Student: The target is ATP synthase subunit delta from Chloroflexota, and its helical site mixes greasy side chains with arginines, lysines and amides. How can a minibinder cover the hydrocarbon while leaving the polar groups with partners?

The target sequence is: MPATASTRDTAGRRYALALIEIARADGDADSWLEAVDGLSSLTSESRFVDSLQADGMTDDAFVAIVRRVVLGATAKQLNLFRLLRQKGRLSLGRSIASYFRELLDEERSVLRAVVTTAVELDAQREAAVKDRLQQQTGRTVEIETRVDPSILGGMTVRVGDQLVDGSTRTRLRNLRSSLERAAL

The starting binder is: MSPSKRRRFKRAAARMIKGLMDAFNAVEEMMEIDPGGEYAEELDEMPAILIFLLLLAYVHFGPGSD

A model of the two together, with the target as the first chain:
Amino acid sequence: MPATASTRDTAGRRYALALIEIARADGDADSWLEAVDGLSSLTSESRFVDSLQADGMTDDAFVAIVRRVVLGATAKQLNLFRLLRQKGRLSLGRSIASYFRELLDEERSVLRAVVTTAVELDAQREAAVKDRLQQQTGRTVEIETRVDPSILGGMTVRVGDQLVDGSTRTRLRNLRSSLERAAL
Amino acid sequence: MSPSKRRRFKRAAARMIKGLMDAFNAVEEMMEIDPGGEYAEELDEMPAILIFLLLLAYVHFGPGSD
């Protein structure tokens, strides 16, 4: 099986869906976010995945390694790592973390936007962009800024690039489709 | 609970966990055989449910269940 997984692997989405329900039930979503981020880091290279899944890796050694990356890992969190190892699916770590964050952001009504400009935005202009996006979407918006001098000018705004079938991406898509239908 | 009842309970829990794992593996195999096929929507949600149940079961019977 391929060791390299993208952030959009549907198998990883299924694990993230289970985890968001567990996190909701337990009320510890931030702890789970730390755990899946640690999973992503631990499994960031195929050689790490190969070593962790090797026949010579004992459960005790595996748990010790996980605890160094996820300080204070809960029993459920350790069992996630064990399940993935048992299934030979540790390579899903990046995808699981990406989907979990996306699902958690959606539950918290946070919209993530990547704003790319030719020159760095000052704080005043960044706040104005954030306020406009929040006004347009009705959601709390978190902005990541990037500078790309090679763009011809202005800015580009990308929203929901981490959504697979999320309501945030769907709402923006539906609004666009509705406006396009009205214009005929 | 008596010691003998506790042992029977633990064996039943182990059977439950094995059954859940077998079901999870079977669903994954079905999805590998016919991806996007006739039952794709029904099968798409089953792994998340099975993962959820497996993680919960491990909490009750894993380390620290003293």

Tutor: We can compare each candidate with the template, meaning the best design so far. The complexes are all computed models, and the binding outcomes drawn from them are predictions rather than measurements. The starting binder has no reliably modelled position on the target.

Student: Is threonine in place of the binder's Leu55 likely to strengthen binding?

Tutor: No, it is predicted to be neutral. The mutation puts a smaller, more polar side chain in the second helix, but neither version docks convincingly, so there are no contacts to compare. The template stays.

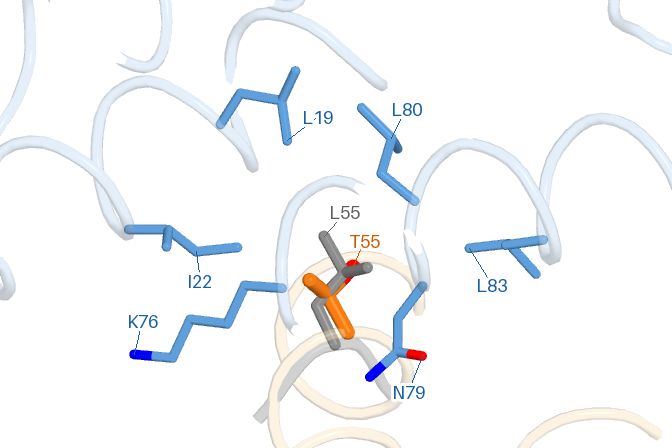
Threonine in place of binder Leu55, with the old side chain gray, the new one orange, and target Leu19, Ile22, Lys76, Asn79, Leu80 and Leu83 blue. Dashes in these pictures mark polar contacts in a single prediction; the text counts only contacts that most of the models share.

Student: Does arginine in place of the binder's Met31 leave binding intact?

Tutor: No, it is expected to impair binding. A flexible, nonpolar side chain in the first helix becomes positively charged, but without a dependable complex the cause remains open.

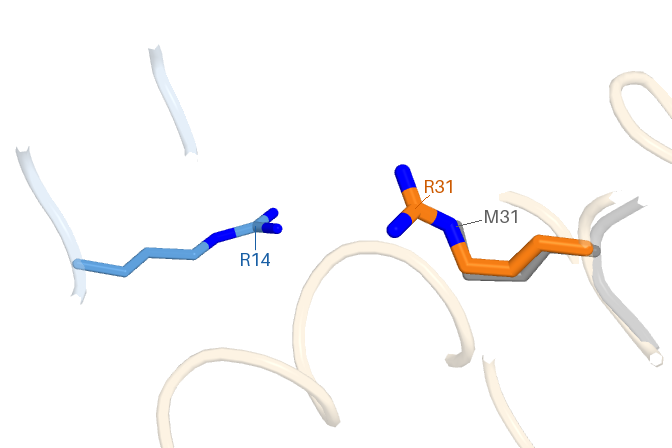
Arginine in place of binder Met31, with target Arg14 and the old binder overlaid on the new pose.

Student: Is tryptophan in place of the binder's Glu28 an upgrade or a downgrade?

Tutor: A predicted downgrade. The first helix trades an acid for a bulky ring. Losing negative charge might matter against so basic a site, though the binder's placement is too uncertain to tell.

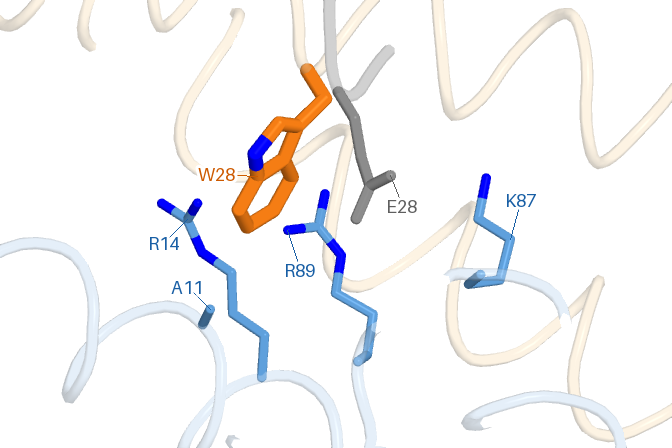
Tryptophan in place of binder Glu28, with target Ala11, Arg14, Lys87 and Arg89.

Student: Assess whether valine in place of the binder's Asn25, together with serine in place of Leu55, damages binding.

Tutor: It does; predicted binding suffers. The first helix loses an amide and the second a greasy side chain. No trustworthy arrangement emerges, and neither mutation can be blamed alone.

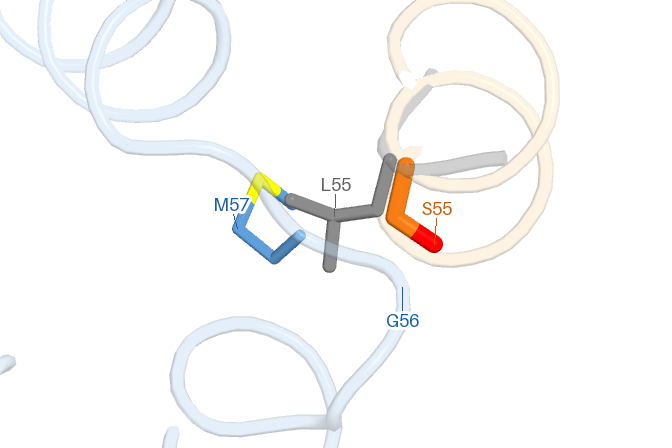
Serine in place of binder Leu55, with target Gly56 and Met57 and the old binder overlaid on the new pose.

Student: Is tyrosine in place of the binder's Glu28 an improvement or a regression over the template?

Tutor: A regression in the predictions, again with uncertain docking. Both aromatic replacements fare worse than glutamate, which suggests that this position prefers the acid or dislikes bulk.

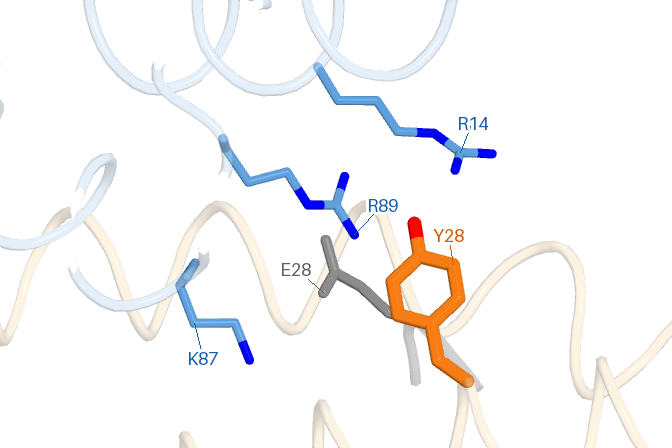
Tyrosine in place of binder Glu28, with target Arg14, Lys87 and Arg89.

Student: With serine in place of the binder's Phe52 and isoleucine in place of Leu56, is binding tightened or loosened?

Tutor: Tightened, by the look of the model, and the binder now takes a definite position. On its second helix, Ile56 rests against target Ile22, while Ser52 just grazes target Ala18. Removing the large ring may let the helix settle, or isoleucine's branching may fit better; the pair doesn't separate these ideas. Both mutations enter the template.

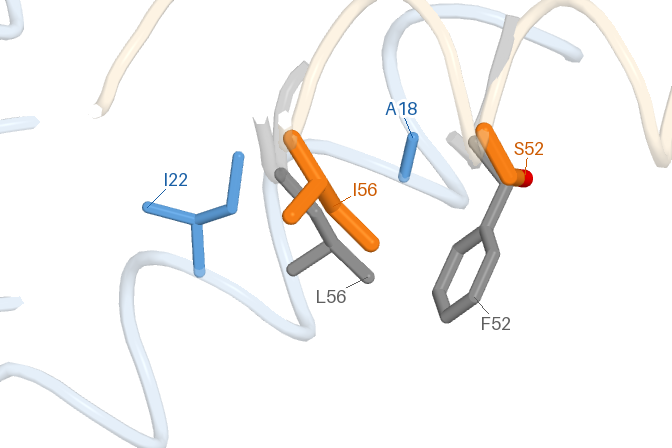
Serine and isoleucine in place of binder Phe52 and Leu56, with target Ala18 and Ile22 and the old binder overlaid on the new pose.

Student: Are isoleucine in place of the binder's Pro47 and glutamine in place of Tyr58 likely to strengthen binding?

Tutor: No, the pair is computed to be about neutral. In the second helix, Ile47 lies against target Arg14 as proline does. Tyr58 lies against target Asn79, Arg82 and Leu83, with a hydrogen bond to Gln86 and a backbone hydrogen bond to Asn79, whereas Gln58 only brushes Asn79.

The binder also shifts. Its Met31 meets target Arg14, its Asp44 forms a salt bridge with that arginine, and its Ile51 moves from Arg14 to target Ala18. Binder Met21 leaves target Lys87, and binder Leu55 leaves Ala18. Gains plausibly offset losses, and the template is unchanged.

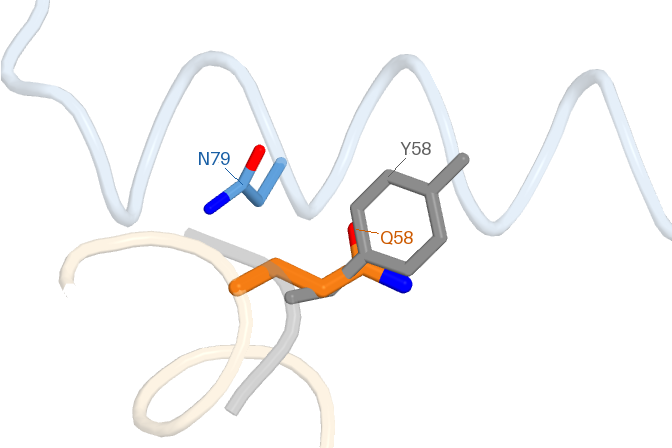
Glutamine in place of binder Tyr58, with target Asn79 and the old binder overlaid on the new pose.

Student: On this template, does threonine in place of the binder's Leu55 leave binding intact?

Tutor: Yes, and it improves predicted binding. Leucine touches target Ala18, Leu19, Ile22 and Leu83, while threonine keeps only Ala18. However, binder Val59 now reaches target Leu80, and binder His60 reaches target Ile22, so the smaller residue may let its neighbours sit closer. Thr55 is carried forward. The same mutation is neutral in the starting binder, so its value seems to depend on the changes at 52 and 56.

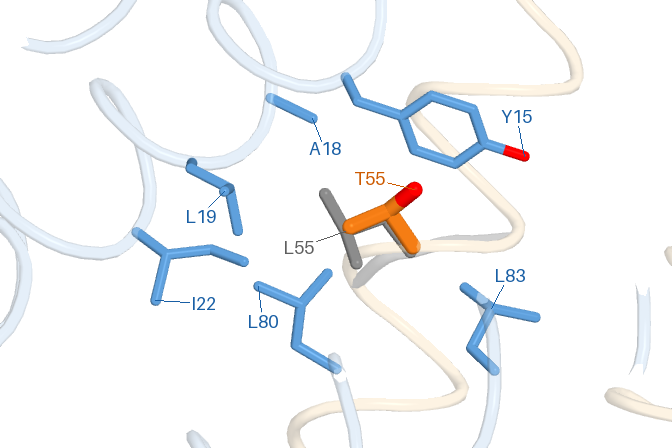
Threonine in place of binder Leu55, with target Tyr15, Ala18, Leu19, Ile22, Leu80 and Leu83.

Student: Is glutamate in place of the binder's Ile51 an upgrade or a downgrade?

Tutor: A downgrade, as modelled. This second-helix isoleucine leans on target Arg14 and Tyr15. Glutamate keeps the Tyr15 contact and forms salt bridges with target Arg14 and Arg89, but binder Glu28 loses its bridge to target Lys87. The new ion pairs may not repay that loss and the cost of stripping water from a carboxylate.

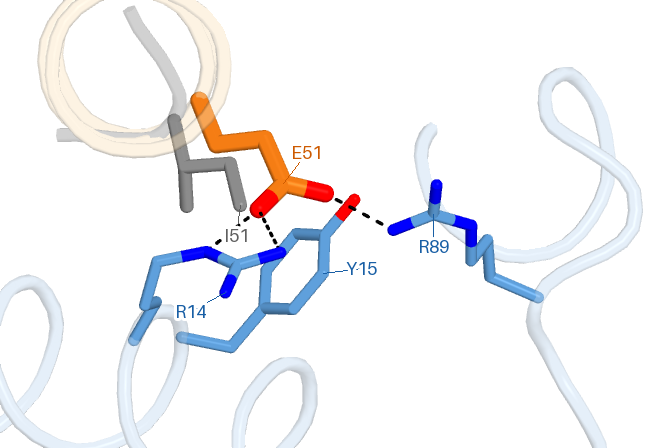
Glutamate in place of binder Ile51, with target Arg14, Tyr15 and Arg89.

Student: Assess whether leucine in place of the binder's Tyr58 damages binding.

Tutor: It does; predicted binding suffers badly, and the candidate no longer docks reliably. Leucine presumably cannot match tyrosine's reach across target Asn79, Arg82, Leu83 and Gln86. Glutamine is tolerated here, but on an earlier template, with a companion mutation and a shifted binder that may compensate.

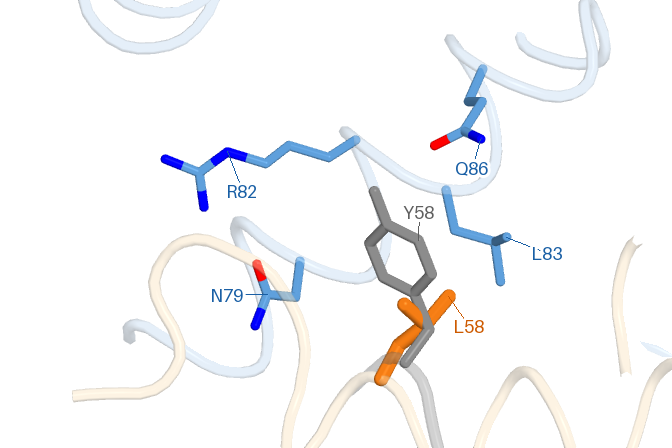
Leucine in place of binder Tyr58, overlaid on the earlier design's pose, with target Asn79, Arg82, Leu83 and Gln86.

Student: Is glutamine in place of the binder's Pro47 an improvement or a regression?

Tutor: A predicted improvement. Proline scarcely reaches target Arg14 in this template, whereas glutamine hydrogen-bonds to it, and binder Asp44 gains a salt bridge with it too. Polar partners probably suit the arginine's charged tip, and removing proline may also steady the helix. Gln47 joins the template.

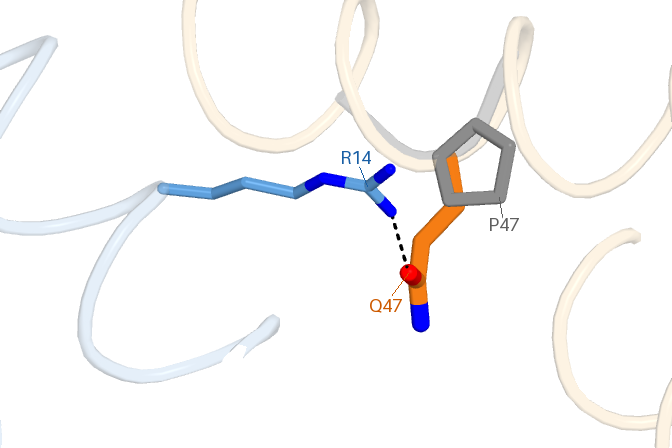
Glutamine in place of binder Pro47, with target Arg14.

Student: With serine in place of the binder's Met21, is binding tightened or loosened?

Tutor: Seemingly neither, in the prediction. From the first helix, methionine lies along target Gln86 and Lys87. Serine hydrogen-bonds to Lys87 instead, while binder Tyr58 loses its hydrogen bond to Gln86. The trade looks even, which suggests that this tyrosine bond is not essential. The template keeps Met21.

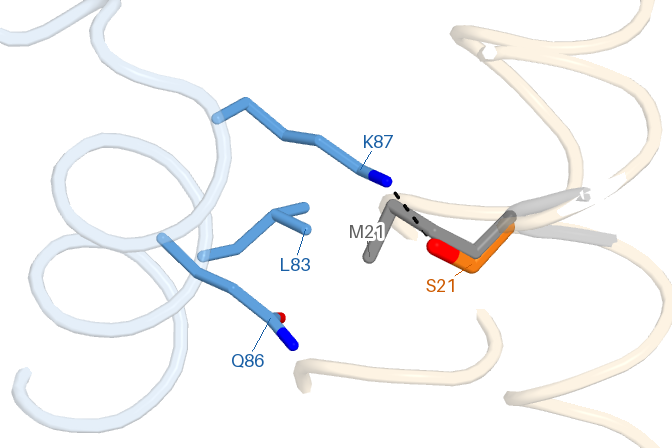
Serine in place of binder Met21, with target Leu83, Gln86 and Lys87.

Student: Is histidine in place of the binder's Tyr58 likely to strengthen binding?

Tutor: No, it is expected to weaken it. Histidine retains the backbone hydrogen bond to target Asn79 and the contact with Leu83, but gives up the packing against Asn79 and Arg82 and the bond to Gln86. Binder Phe24 also parts from target Arg89. The smaller ring seems to cover too little, with nothing gained elsewhere.

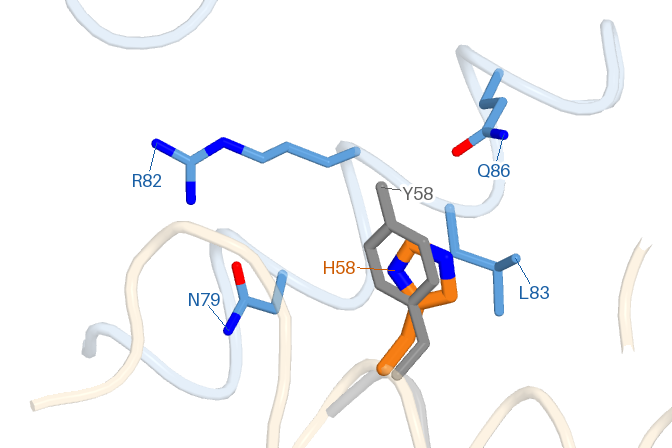
Histidine in place of binder Tyr58, with target Asn79, Arg82, Leu83 and Gln86.

Student: Does phenylalanine in place of the binder's Val59 leave binding intact?

Tutor: No, it severely impairs predicted binding. This second-helix valine nestles among target Ile22, Trp32, Lys76 and Leu80, with a backbone hydrogen bond to Asn79. Phenylalanine loses Leu80 and that bond. Binder Tyr58 also loses its packing against target Asn79 and its bond to Gln86, and binder Phe24 leaves target Arg89. The ring is probably too large for the hollow and disturbs the surrounding fit.

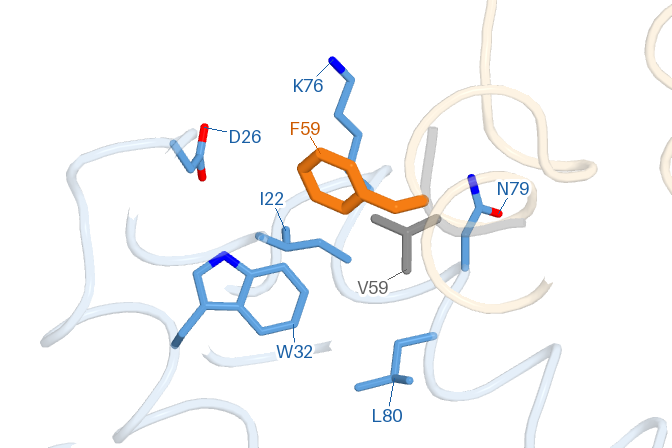
Phenylalanine in place of binder Val59, with target Ile22, Asp26, Trp32, Lys76, Asn79 and Leu80.

Student: Is the candidate with alanine in place of the binder's Met21 and tryptophan in place of Tyr58 an upgrade or a downgrade?

Tutor: A computed downgrade. Ala21 loses target Gln86 and hardly reaches Lys87. Trp58 keeps the backbone bond to target Asn79 and covers Arg82, Leu83 and Gln86, but lacks tyrosine's packing against Asn79 and hydrogen bond to Gln86. Either mutation, or both, could be responsible.

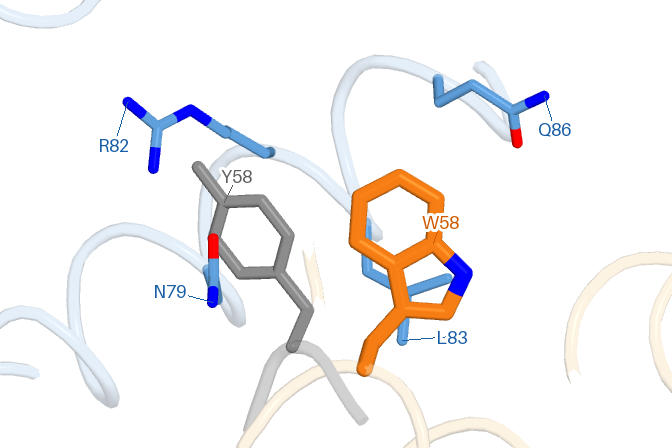
Tryptophan in place of binder Tyr58, with target Asn79, Arg82, Leu83 and Gln86.

Student: With Gln47 in the template, assess whether leucine in place of the binder's Tyr58 damages binding.

Tutor: It does; modelled binding suffers greatly. This time the candidate docks, with Leu58 keeping only target Leu83 and the backbone bond to Asn79. Binder Pro63 gains a backbone bond to Asn79 as binder Gly64 loses its own, while binder Phe24 and Val59 lose target Arg89 and Leu80, respectively. The tyrosine appears to support contacts well beyond its own position.

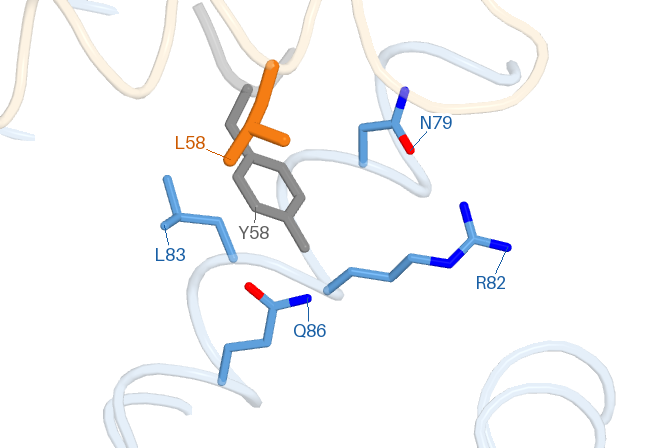
Leucine in place of binder Tyr58, with target Asn79, Arg82, Leu83 and Gln86.

Student: Which design comes out best overall?

Tutor: The template carrying Gln47, Ser52, Thr55 and Ile56. It is predicted to bind far better than the start, and its interface is modelled with confidence.

Its sequence is: MSPSKRRRFKRAAARMIKGLMDAFNAVEEMMEIDPGGEYAEELDEMQAILISLLTIAYVHFGPGSD

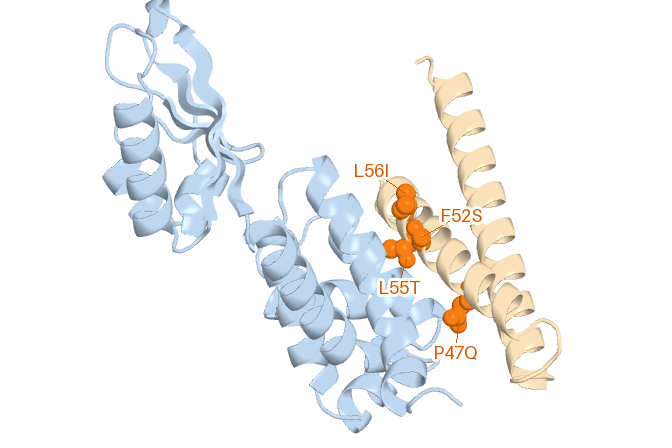
The whole final complex, with the target pale blue, the binder pale orange and the side chains that differ from the start as orange spheres.

Student: What does this target want from a binder?

Tutor: The predictions favor a second helix that presents modest side chains to the greasy patch: Thr55 against target Ala18, Val59 beside target Trp32 and Leu80, and Ser52 with Ile56, supported only as a pair, near target Ala18 and Ile22. Binder Leu54 and Tyr58 cover target Leu83, and the tyrosine's broad ring and hydroxyl suit the polar edge nearby. Target Asn79 takes hydrogen bonds from binder Tyr58 and Val59 and from Gly64 and Ser65 in the loop.

Around target Arg14, they favor acidic Asp44 and polar Gln47 on the binder, alongside nonpolar Ala48 and Ile51. From the first helix, Met21, Phe24 and Asn25 meet target Lys87, and Glu28 pairs with target Arg89; serine serves about as well at 21.

They disfavor binder mutations that bring a bulky ring to 59, a carboxylate to 51 or leucine or histidine to 58, and, in the starting binder at least, aromatics to 28 or arginine to 31. An added salt bridge or a larger greasy side chain has to be weighed against the contacts it displaces elsewhere.